Shaping a nanobody against an Allomuricauda monooxygenase family protein

The target, an antibiotic biosynthesis monooxygenase family protein from Allomuricauda, or possibly one domain of it: MHVVIYEFEVKTGVDNKFKEAWEKLTKAYLDHAGSYGSRLHKCHNRNYIAYAQWPSKESHAIARRKLTNKSRSLLDELRSTCSNVKILCQLEVLKDYLVHS

The starting binder, a nanobody: QVQLQESGGGLVQTGGSLRLSCKASGRIFDYYSLAWSRQAPGKQREFVASIGNPFDQTYYSGSVKGRFTVSRDNAKETVYLQMNDLKPEDSAVYYCAAIEPSGNPNNLGEYDYWGRGTQVTVSS

Here is the predicted structure of the unmutated complex.
């Protein structure tokens, strides 16, 4: 299982627009691209961090091809709210002791 | 065997526009972040812009931000660099390059593949 950690630097005053765009785009990846889901986090009045799960490195690599033309506008919406977006790291899950309830 | 191939270079007047294209081999196009760099005569190669997975997240050097736009077309497996408001100091050979998605696009030593380059010349 492949994990990608993203950092989003969001422009002043548009946090709600960013969160809405992120949610819509994440749902599109769930519905169309085989995503195993994602979790969005806020650092103490700082940037946002997303933890995203994918079946494999390959499934992540091809994910954007599986988006519809309609969903491509969601990419533009998300980027318009950010001053920066970067991948902090890519991870392989070794041990999992999370509580799933 | 060609992994990255640039096109669209040419001669353009100051204030003009030009669009560069980079055709990437399928696996490179799908997995790697794709980027543009440039090298002017007598200068070191420098980062220009990049686009990555899966949000098409973009990065720009300070010298081109607001004037240049990087984008991609998945059906054509092609990355574009739209260059507007061109200046004589933008004259250079422009290279397409591929870097791991978690790599630092500003660190040219981290790029795994390079194209042959396309010449852009901006006249006064």
């Amino acid at each position: 299982m492949h994990v990608v950690i993203y950092e989003f630097e969001v422009k002043t005053g548009v946090d709600n627009k960013f969160k809405e765009a992120w949610e819509k785009l994440t749902k599109a990846y769930l519905d169309h691209a085989g995503s195993y889901g994602s979790r969005l986090h806020k650092c103490h009045n700082r940037n946002y961090i997303a933890y995203a799960q994918w079946p494999s490195k390959e499934s992540h690599a091809i994910a954007r091809r599986k988006l519809t033309n309609k969903s491509r506008s969601l990419l533009d919406e998300l980027r318009s709210t950010c001053s920066n977006v970067k991948i902090l790291c890519q991870l392989e899950v070794l041990k999992d002791y999370l509580v799933h309830s | 065997q060609v992994q990255l191939q640039e096109s669209g270079g040419g001669l353009v007047q100051t204030g003009g526009s030009l669009r560069l294209s980079c055709k990437a081999s399928g696996r490179i196009f799908d997995y790697y972040s794709l980027a543009w760099s440039r090298q002017a005569p007598g200068k070191q190669r420098e980062f220009v812009a990049s686009i990555g997975n899966p949000f098409d997240q973009t990065y720009y050097s300070g010298s081109v931000k607001g004037r240049f736009t990087v984008s991609r077309d998945n059906a054509k497996e092609t990355v574009y660099l739209q260059m507007n408001d061109l200046k004589p100091e933008d004259s250079a050979v422009y290279y397409c390059a591929a870097i791991e998605p978690s790599g630092n696009p500003n660190n040219l030593g981290e790029y795994d593949y390079w194209g042959r380059g396309t010449q852009v010349t901006v006249s006064s």

The target's site combines helical residues, including Leu25, Lys57, Ala61, Arg64, Arg65, Leu78 and Arg79, with strand residues Tyr6, Phe8 and Asn84 through Gln90. Every structure and binding outcome here is computed, and none comes from an experiment.

Mutations are always in the binder, numbered sequentially rather than by an antibody scheme. Each variant is made from the parent sequence, the best design so far, and compared with it.

Problem: Binder Asp30, in CDR1, packs against target Ile62 and Arg65 and forms a salt bridge with the latter. Does p.Asp30Tyr do anything to binding?

Solution: Yes, it is predicted to weaken it, and no reliable pose emerges. A bulky, neutral ring probably cannot replace a short acid beside arginine.

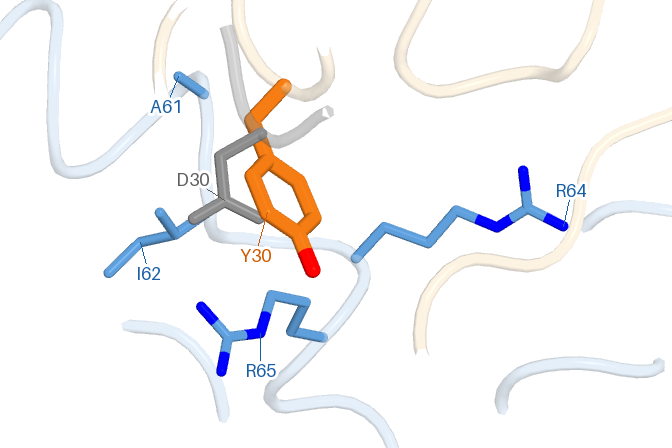
p.Asp30Tyr near target Ile62 and Arg65, with the old side chain gray, the new one orange and target residues blue. Only one of the repeated predictions is pictured each time, with dashes for its possible hydrogen bonds; the discussion ignores those that don't recur across predictions.

Problem: Binder Phe29 rests on target Arg65 and makes a backbone hydrogen bond to target Arg64, while Tyr59 in CDR2 bonds to the target's Val85 backbone. What is the outcome of p.Phe29Leu with p.Tyr59Arg?

Solution: Impaired binding is predicted. The placement is uncertain, and either lost aromatic could be responsible.

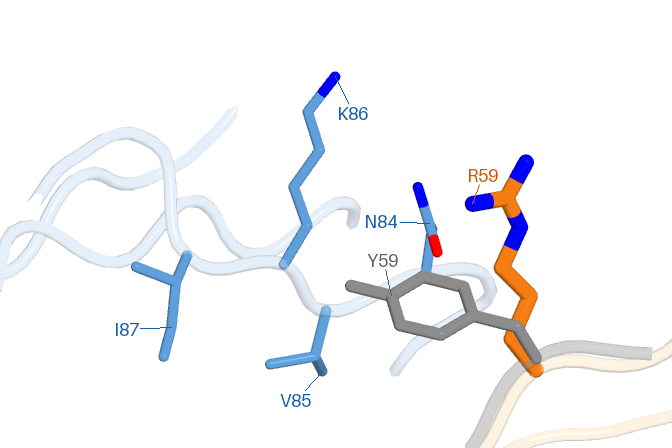
p.Tyr59Arg, overlaid on the parent's pose, near target Asn84, Val85 and Lys86.

Problem: Binder Gly26 grazes target Arg65. Phe55, in CDR2, nestles among target Tyr6, Phe8, Leu25 and Leu78. How would p.Gly26His with p.Phe55Arg change engagement?

Solution: It weakens predicted engagement and leaves the pose unresolved. Burying a charge among oily residues is a plausible cost, though the histidine may contribute.

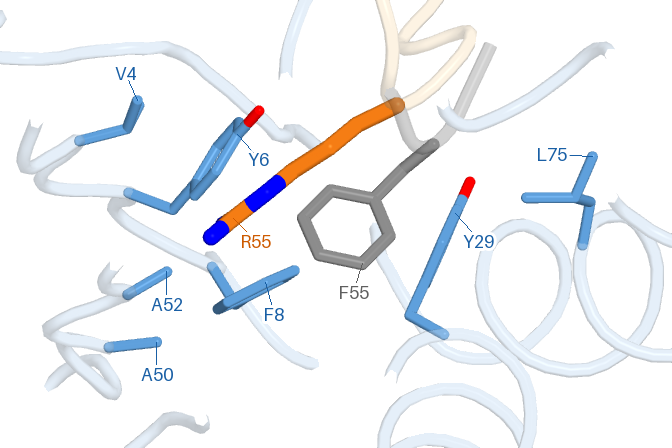
p.Phe55Arg, overlaid on the parent's pose, near target Tyr6, Phe8 and Leu75.

Problem: Binder Asp30 pairs with target Arg65, Phe55 fills the hydrophobic pocket, and Tyr59 bonds to the strand. Should a variant with p.Asp30Tyr, p.Phe55Val and p.Tyr59Ser bind worse than the parent?

Solution: Yes, it is expected to, and it finds no convincing pose. Tyr30 is already unfavorable alone, so the cost of the two smaller side chains is unknown.

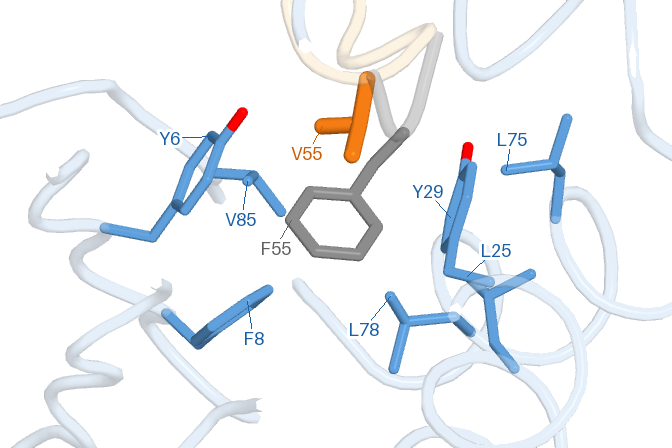
p.Phe55Val, overlaid on the parent's pose, near target Tyr6, Phe8, Leu25 and Leu78.

Problem: Binder Asp30 and Asp56 form salt bridges with target Arg65 and Arg64 respectively, and Ser102 in CDR3 brushes target Ile87 and Gln90. Do p.Asp30Gly, p.Asp56Tyr and p.Ser102Gly together affect binding?

Solution: Yes, they weaken it in the prediction, with no trustworthy pose. Removing two acids that face arginines may explain this, but Gly102 could also matter.

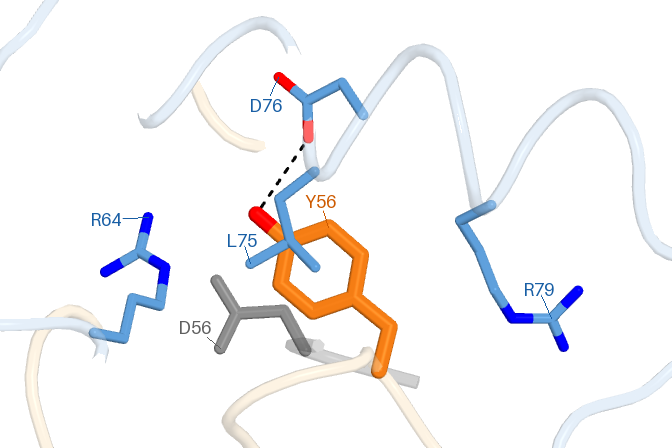
p.Asp56Tyr near target Arg64, Leu75 and Arg79.

Problem: Binder Asn53, in CDR2, hydrogen-bonds to target Arg64. How does p.Asn53Trp fare?

Solution: Predicted binding is about unchanged, so the parent stays. Tryptophan lies against target Ala61 and Arg64, while hydrogen bonds from binder positions 31, 53 and 74 disappear. New packing seems to offset them.

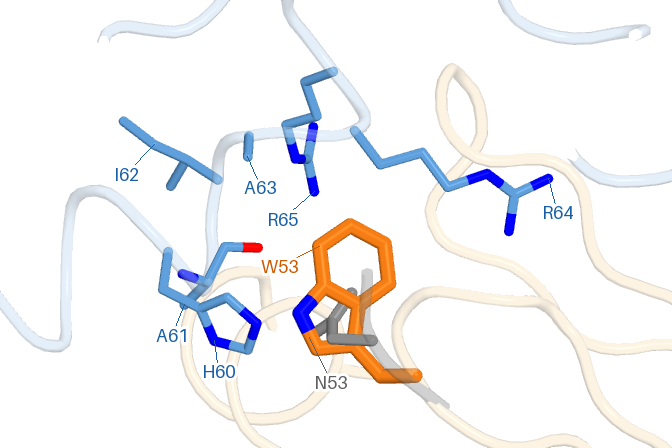
p.Asn53Trp near target Ala61, Arg64 and Arg65.

Problem: Binder Ser102 only skims target Ile87 and Gln90. How would p.Ser102Ala alone change engagement?

Solution: It weakens modelled engagement, and the pose becomes uncertain. Such light contacts do not explain this. Perhaps the hydroxyl helps shape CDR3.

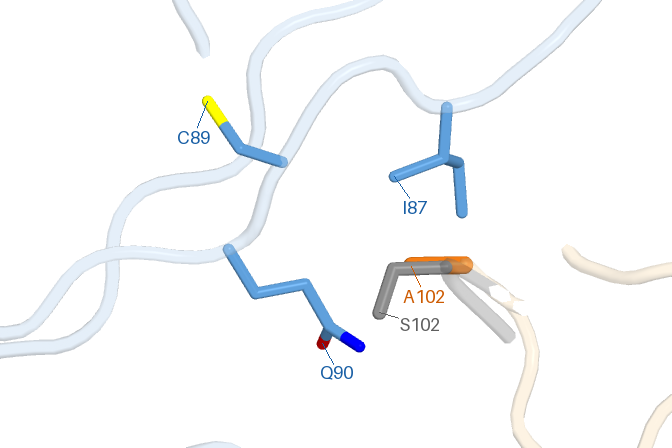
p.Ser102Ala near target Ile87, Cys89 and Gln90.

Problem: Binder Asp56 pairs with target Arg64, and Ser102 sits lightly by target Ile87. Should p.Asp56Gly with p.Ser102Pro bind worse than the parent?

Solution: Yes, weaker binding is predicted, without a dependable pose. The lost charge or altered flexibility in either loop could be the cause.

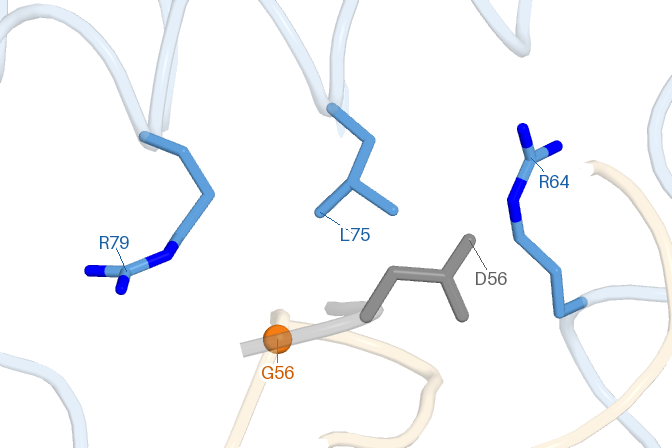
p.Asp56Gly near target Arg64, Leu75 and Arg79.

Problem: Binder Tyr31, in CDR1, packs on target Lys57 and Ala61 and hydrogen-bonds to the lysine. Does p.Tyr31Leu do anything to binding?

Solution: Yes, it is predicted to strengthen it, and this variant becomes the parent. Leucine keeps both packing contacts without the hydrogen bond. Binder Asp30 now reaches target Ala61 and takes over the Arg64 salt bridge from binder Asp56. A smaller hydrophobic side chain may let the loop settle closer to the helix.

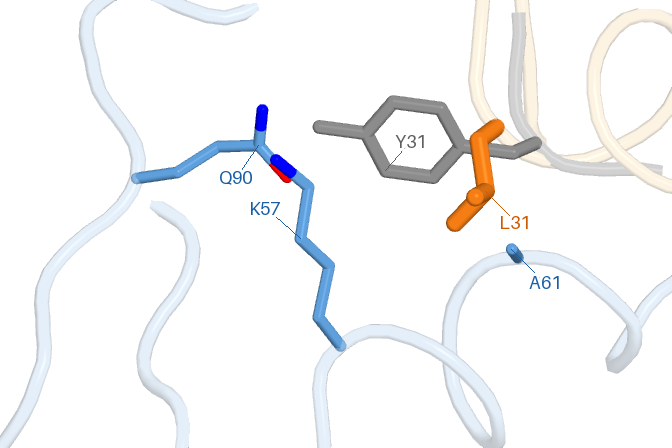
p.Tyr31Leu near target Lys57, Ala61 and Gln90.

Problem: Binder Glu100, in CDR3, forms a salt bridge with target Lys57. What is the outcome of p.Glu100Asp?

Solution: Computed binding is essentially unchanged, and Glu100 stays. The shorter acid gives up the lysine and hydrogen-bonds to target Gln90, apparently an even trade.

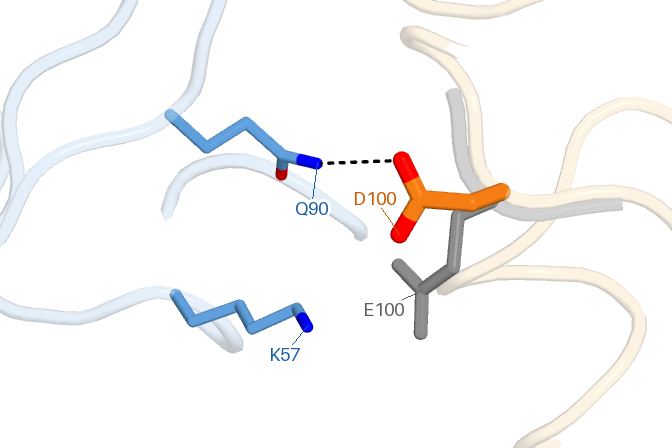
p.Glu100Asp near target Lys57 and Gln90.

Problem: Binder Leu31 rests on target Lys57 and Ala61, while Asp56 now just grazes target Arg64, Leu75 and Arg79. How would p.Leu31Phe with p.Asp56His change engagement?

Solution: It greatly weakens predicted engagement, leaving no clear pose. A ring at 31 may crowd the helix, but the starting design accommodates tyrosine there, so losing the acid may matter too.

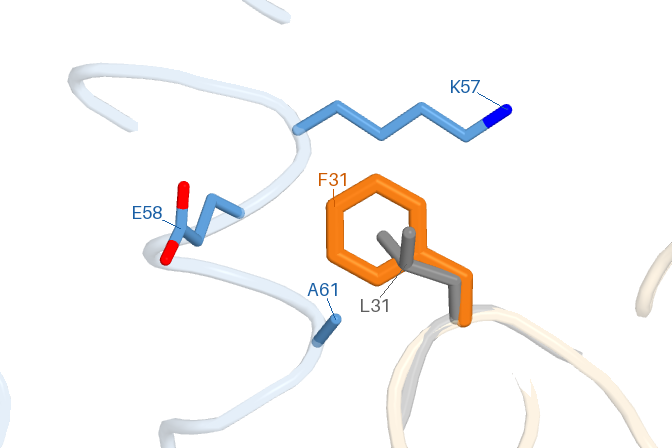
p.Leu31Phe near target Lys57, Glu58 and Ala61.

Problem: Neither Arg27 in the binder's CDR1 nor Gly52 in its CDR2 touches the target steadily. Should p.Arg27Lys with p.Gly52Ser bind worse than the parent?

Solution: No, it is predicted to bind far better, and both mutations carry forward. Neither new residue makes steady contact. However, the binder's Pro54 backbone now bonds to target Arg64, and binder Gln57 engages target Arg79 and Asn84, while a few helix contacts fade. The effect is probably indirect, through loop shape, and cannot be assigned to one mutation.

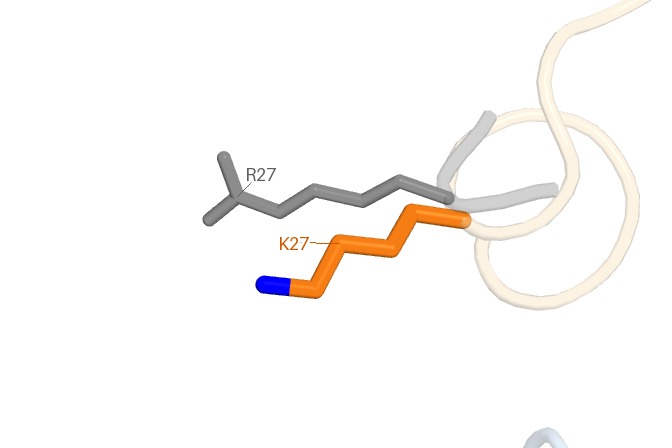
p.Arg27Lys, with no target residue close enough to draw.

Problem: Binder Ile99, in CDR3, has no lasting target contact. Does p.Ile99Val do anything to binding at all?

Solution: Yes, it sharply weakens predicted binding. Valine also stays clear of the target, but binder Gln57 loses its hydrogen bonds to target Arg79 and Val85, even as binder Pro54 and Phe55 gain contacts. Isoleucine may support the loops from within.

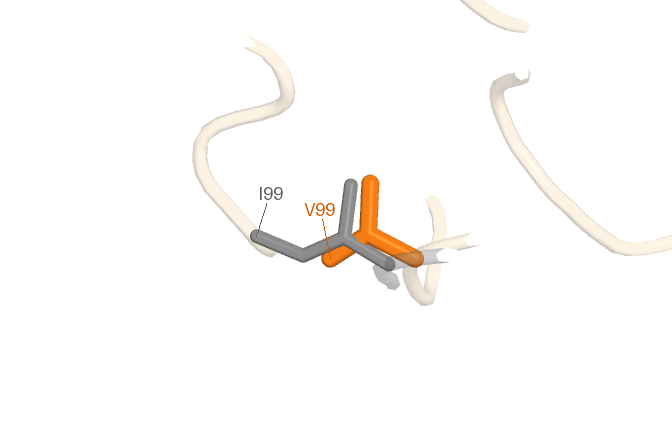
p.Ile99Val, with no target residue close enough to draw.

Problem: Binder Pro101 packs on target Ile87, while Ser33 and Asn106 make no steady contact. How do p.Ser33Ala, p.Pro101Leu and p.Asn106Asp fare together?

Solution: Improved binding is predicted, and all three join the parent sequence. Only Leu101 touches the target, still at Ile87. Binder Leu31 gains target Glu58, binder Asn53 bonds to the target's Ala61 backbone, and binder Pro54 meets target Tyr6. This suggests a closer overall fit, with the credit unresolved.

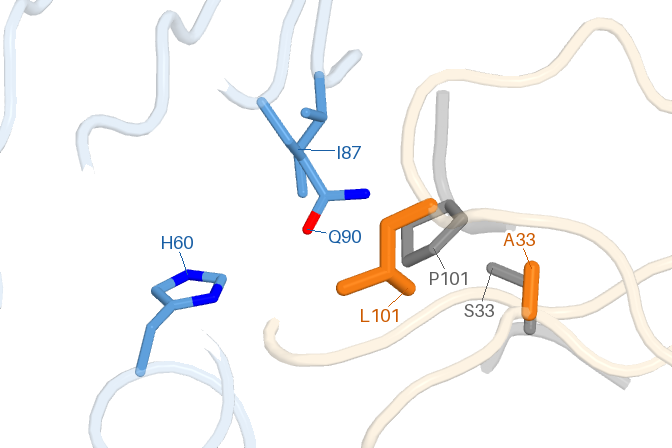
p.Pro101Leu and p.Ser33Ala, with target His60, Ile87 and Gln90.

Problem: Binder Asp30 now packs on target Ala61, Ile62 and Arg65, with a salt bridge to the last. How would p.Asp30Glu change engagement?

Solution: It weakens modelled engagement considerably. Glutamate keeps the salt bridge but leaves target Ala61 and Ile62, and binder Asn53 and Asn74 each lose a hydrogen bond. Length appears to matter as well as charge.

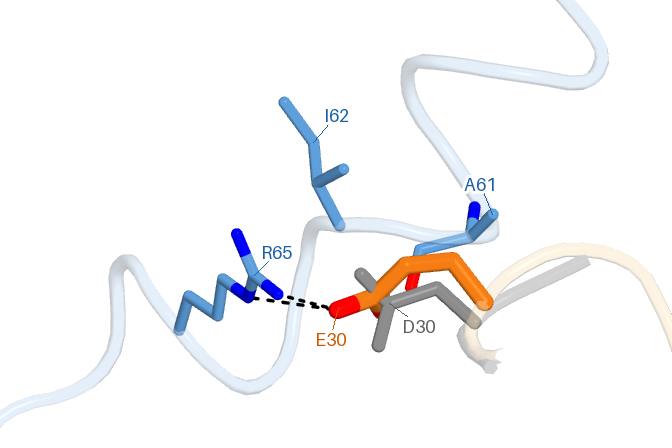
p.Asp30Glu near target Ala61, Ile62 and Arg65.

Problem: Binder Pro54 packs on target Tyr6, Arg64 and Leu75, and its backbone bonds to that arginine. Should p.Pro54Met bind worse than the parent?

Solution: Yes, worse binding is expected. Methionine keeps the backbone bond but packs on target Tyr29 and His60 instead, and binder Glu100 loses its salt bridge. Proline's compact, rigid ring probably suits this spot better.

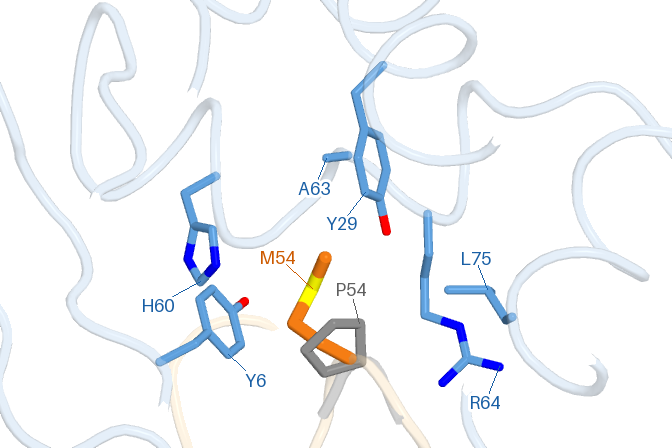
p.Pro54Met near target Tyr6, Tyr29, His60 and Arg64.

Problem: Binder Pro54 lies against target Tyr6, Arg64 and Leu75, Asp56 again pairs with target Arg64, and Ser102 packs on target Ile87 and Cys89. Do p.Pro54Ser, p.Asp56Glu and p.Ser102Thr together affect binding?

Solution: Yes, predicted binding drops steeply. Ser54 trades packing for a hydrogen bond to target Tyr6, Glu56 loses the salt bridge, and Thr102 keeps serine's contacts. The CDR2 changes look likelier causes, though neither is isolated.

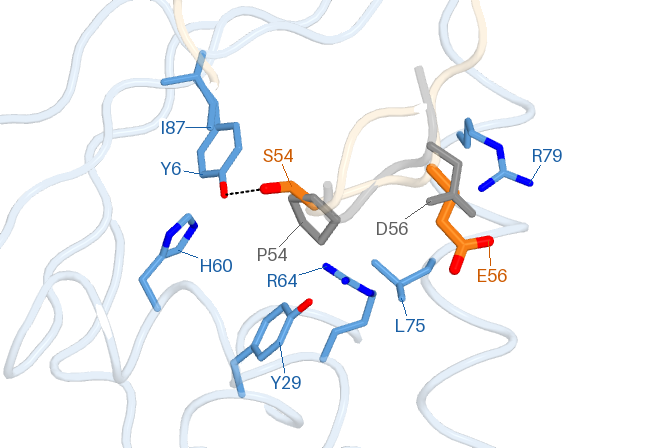
p.Pro54Ser and p.Asp56Glu near target Tyr6, Arg64 and Arg79.

Problem: Binder Asp30 sits on target Ala61, Ile62 and Arg65, Tyr59 bonds to target Asn84, and Leu101 packs on target Ile87. What is the outcome of p.Asp30Glu, p.Tyr59Asp and p.Leu101Met?

Solution: Badly impaired binding is predicted. Met101 keeps its contact, but Asp59 lets go, and binder Gln57 loses its bonds to the strand. Glu30 again holds only target Arg65 and could account for the drop alone.

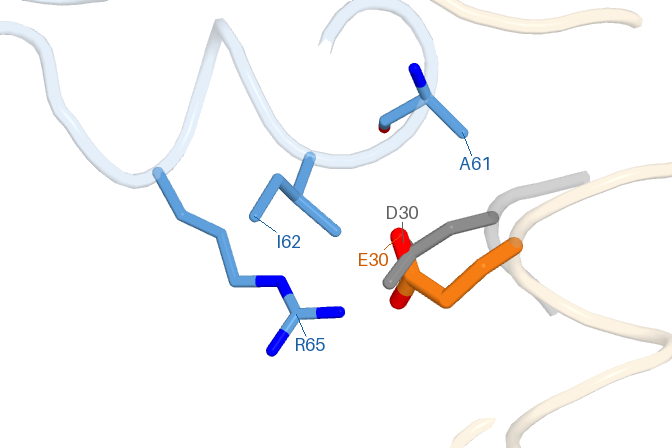
p.Asp30Glu near target Ala61, Ile62 and Arg65.

Problem: Binder Leu31 packs on target Lys57, Glu58 and Ala61, Gln57 bonds to target Asn84 and Val85, and Leu101 touches target Ile87. How would p.Leu31Asn, p.Gln57Val and p.Leu101Val change engagement?

Solution: They greatly weaken predicted engagement, and the pose shifts. Asn31 moves to target Arg65, Val101 to target Ala61, and Val57 packs along the strands, while binder Asp30 leaves its usual seat. Losing both hydrophobic packing and hydrogen bonds may unsettle the fit.

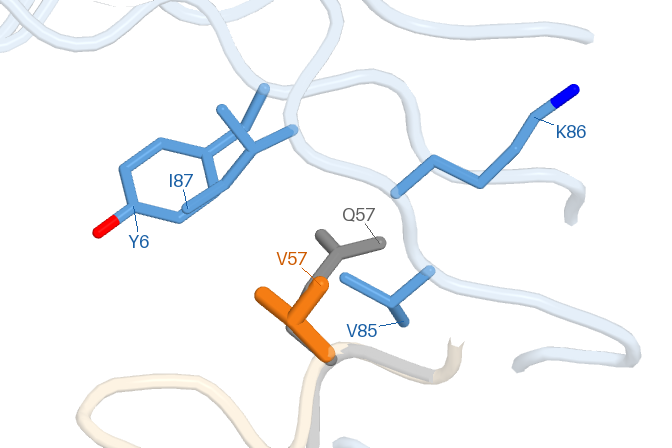
p.Gln57Val near target Tyr6, Val85, Lys86 and Ile87, with the parent overlaid on the new pose.

The best design carries p.Arg27Lys, p.Tyr31Leu, p.Ser33Ala, p.Gly52Ser, p.Pro101Leu and p.Asn106Asp. It has a confidently modelled interface and is predicted to bind far better than the start.

Its sequence: QVQLQESGGGLVQTGGSLRLSCKASGKIFDLYALAWSRQAPGKQREFVASISNPFDQTYYSGSVKGRFTVSRDNAKETVYLQMNDLKPEDSAVYYCAAIELSGNPDNLGEYDYWGRGTQVTVSS

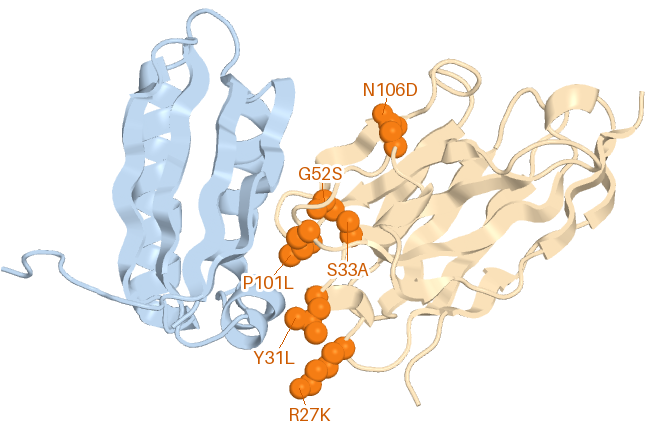
The final complex, target pale blue and binder pale orange, with side chains that differ from the start as orange spheres.

Along the target's helix from Lys57 to Arg65, the predictions favor a short acid at binder position 30 and leucine at 31. In CDR2 they favor compact Pro54. The best design also keeps Phe55 in the hydrophobic pocket, Asp56 against target Arg64, and Gln57 and Tyr59 bonding to the strand, although these four change only in combinations. CDR3 does well with Leu101 and Ser102 against target Ile87, while Trp53 and Asp100 are tolerated in the parents where they are tried.

The predictions argue against lengthening or neutralizing binder Asp30, replacing Pro54, or trimming Ile99 or Ser102. They also favor attention to residues behind the interface, since the pair Lys27 and Ser52 brings a large computed gain without any steady target contact.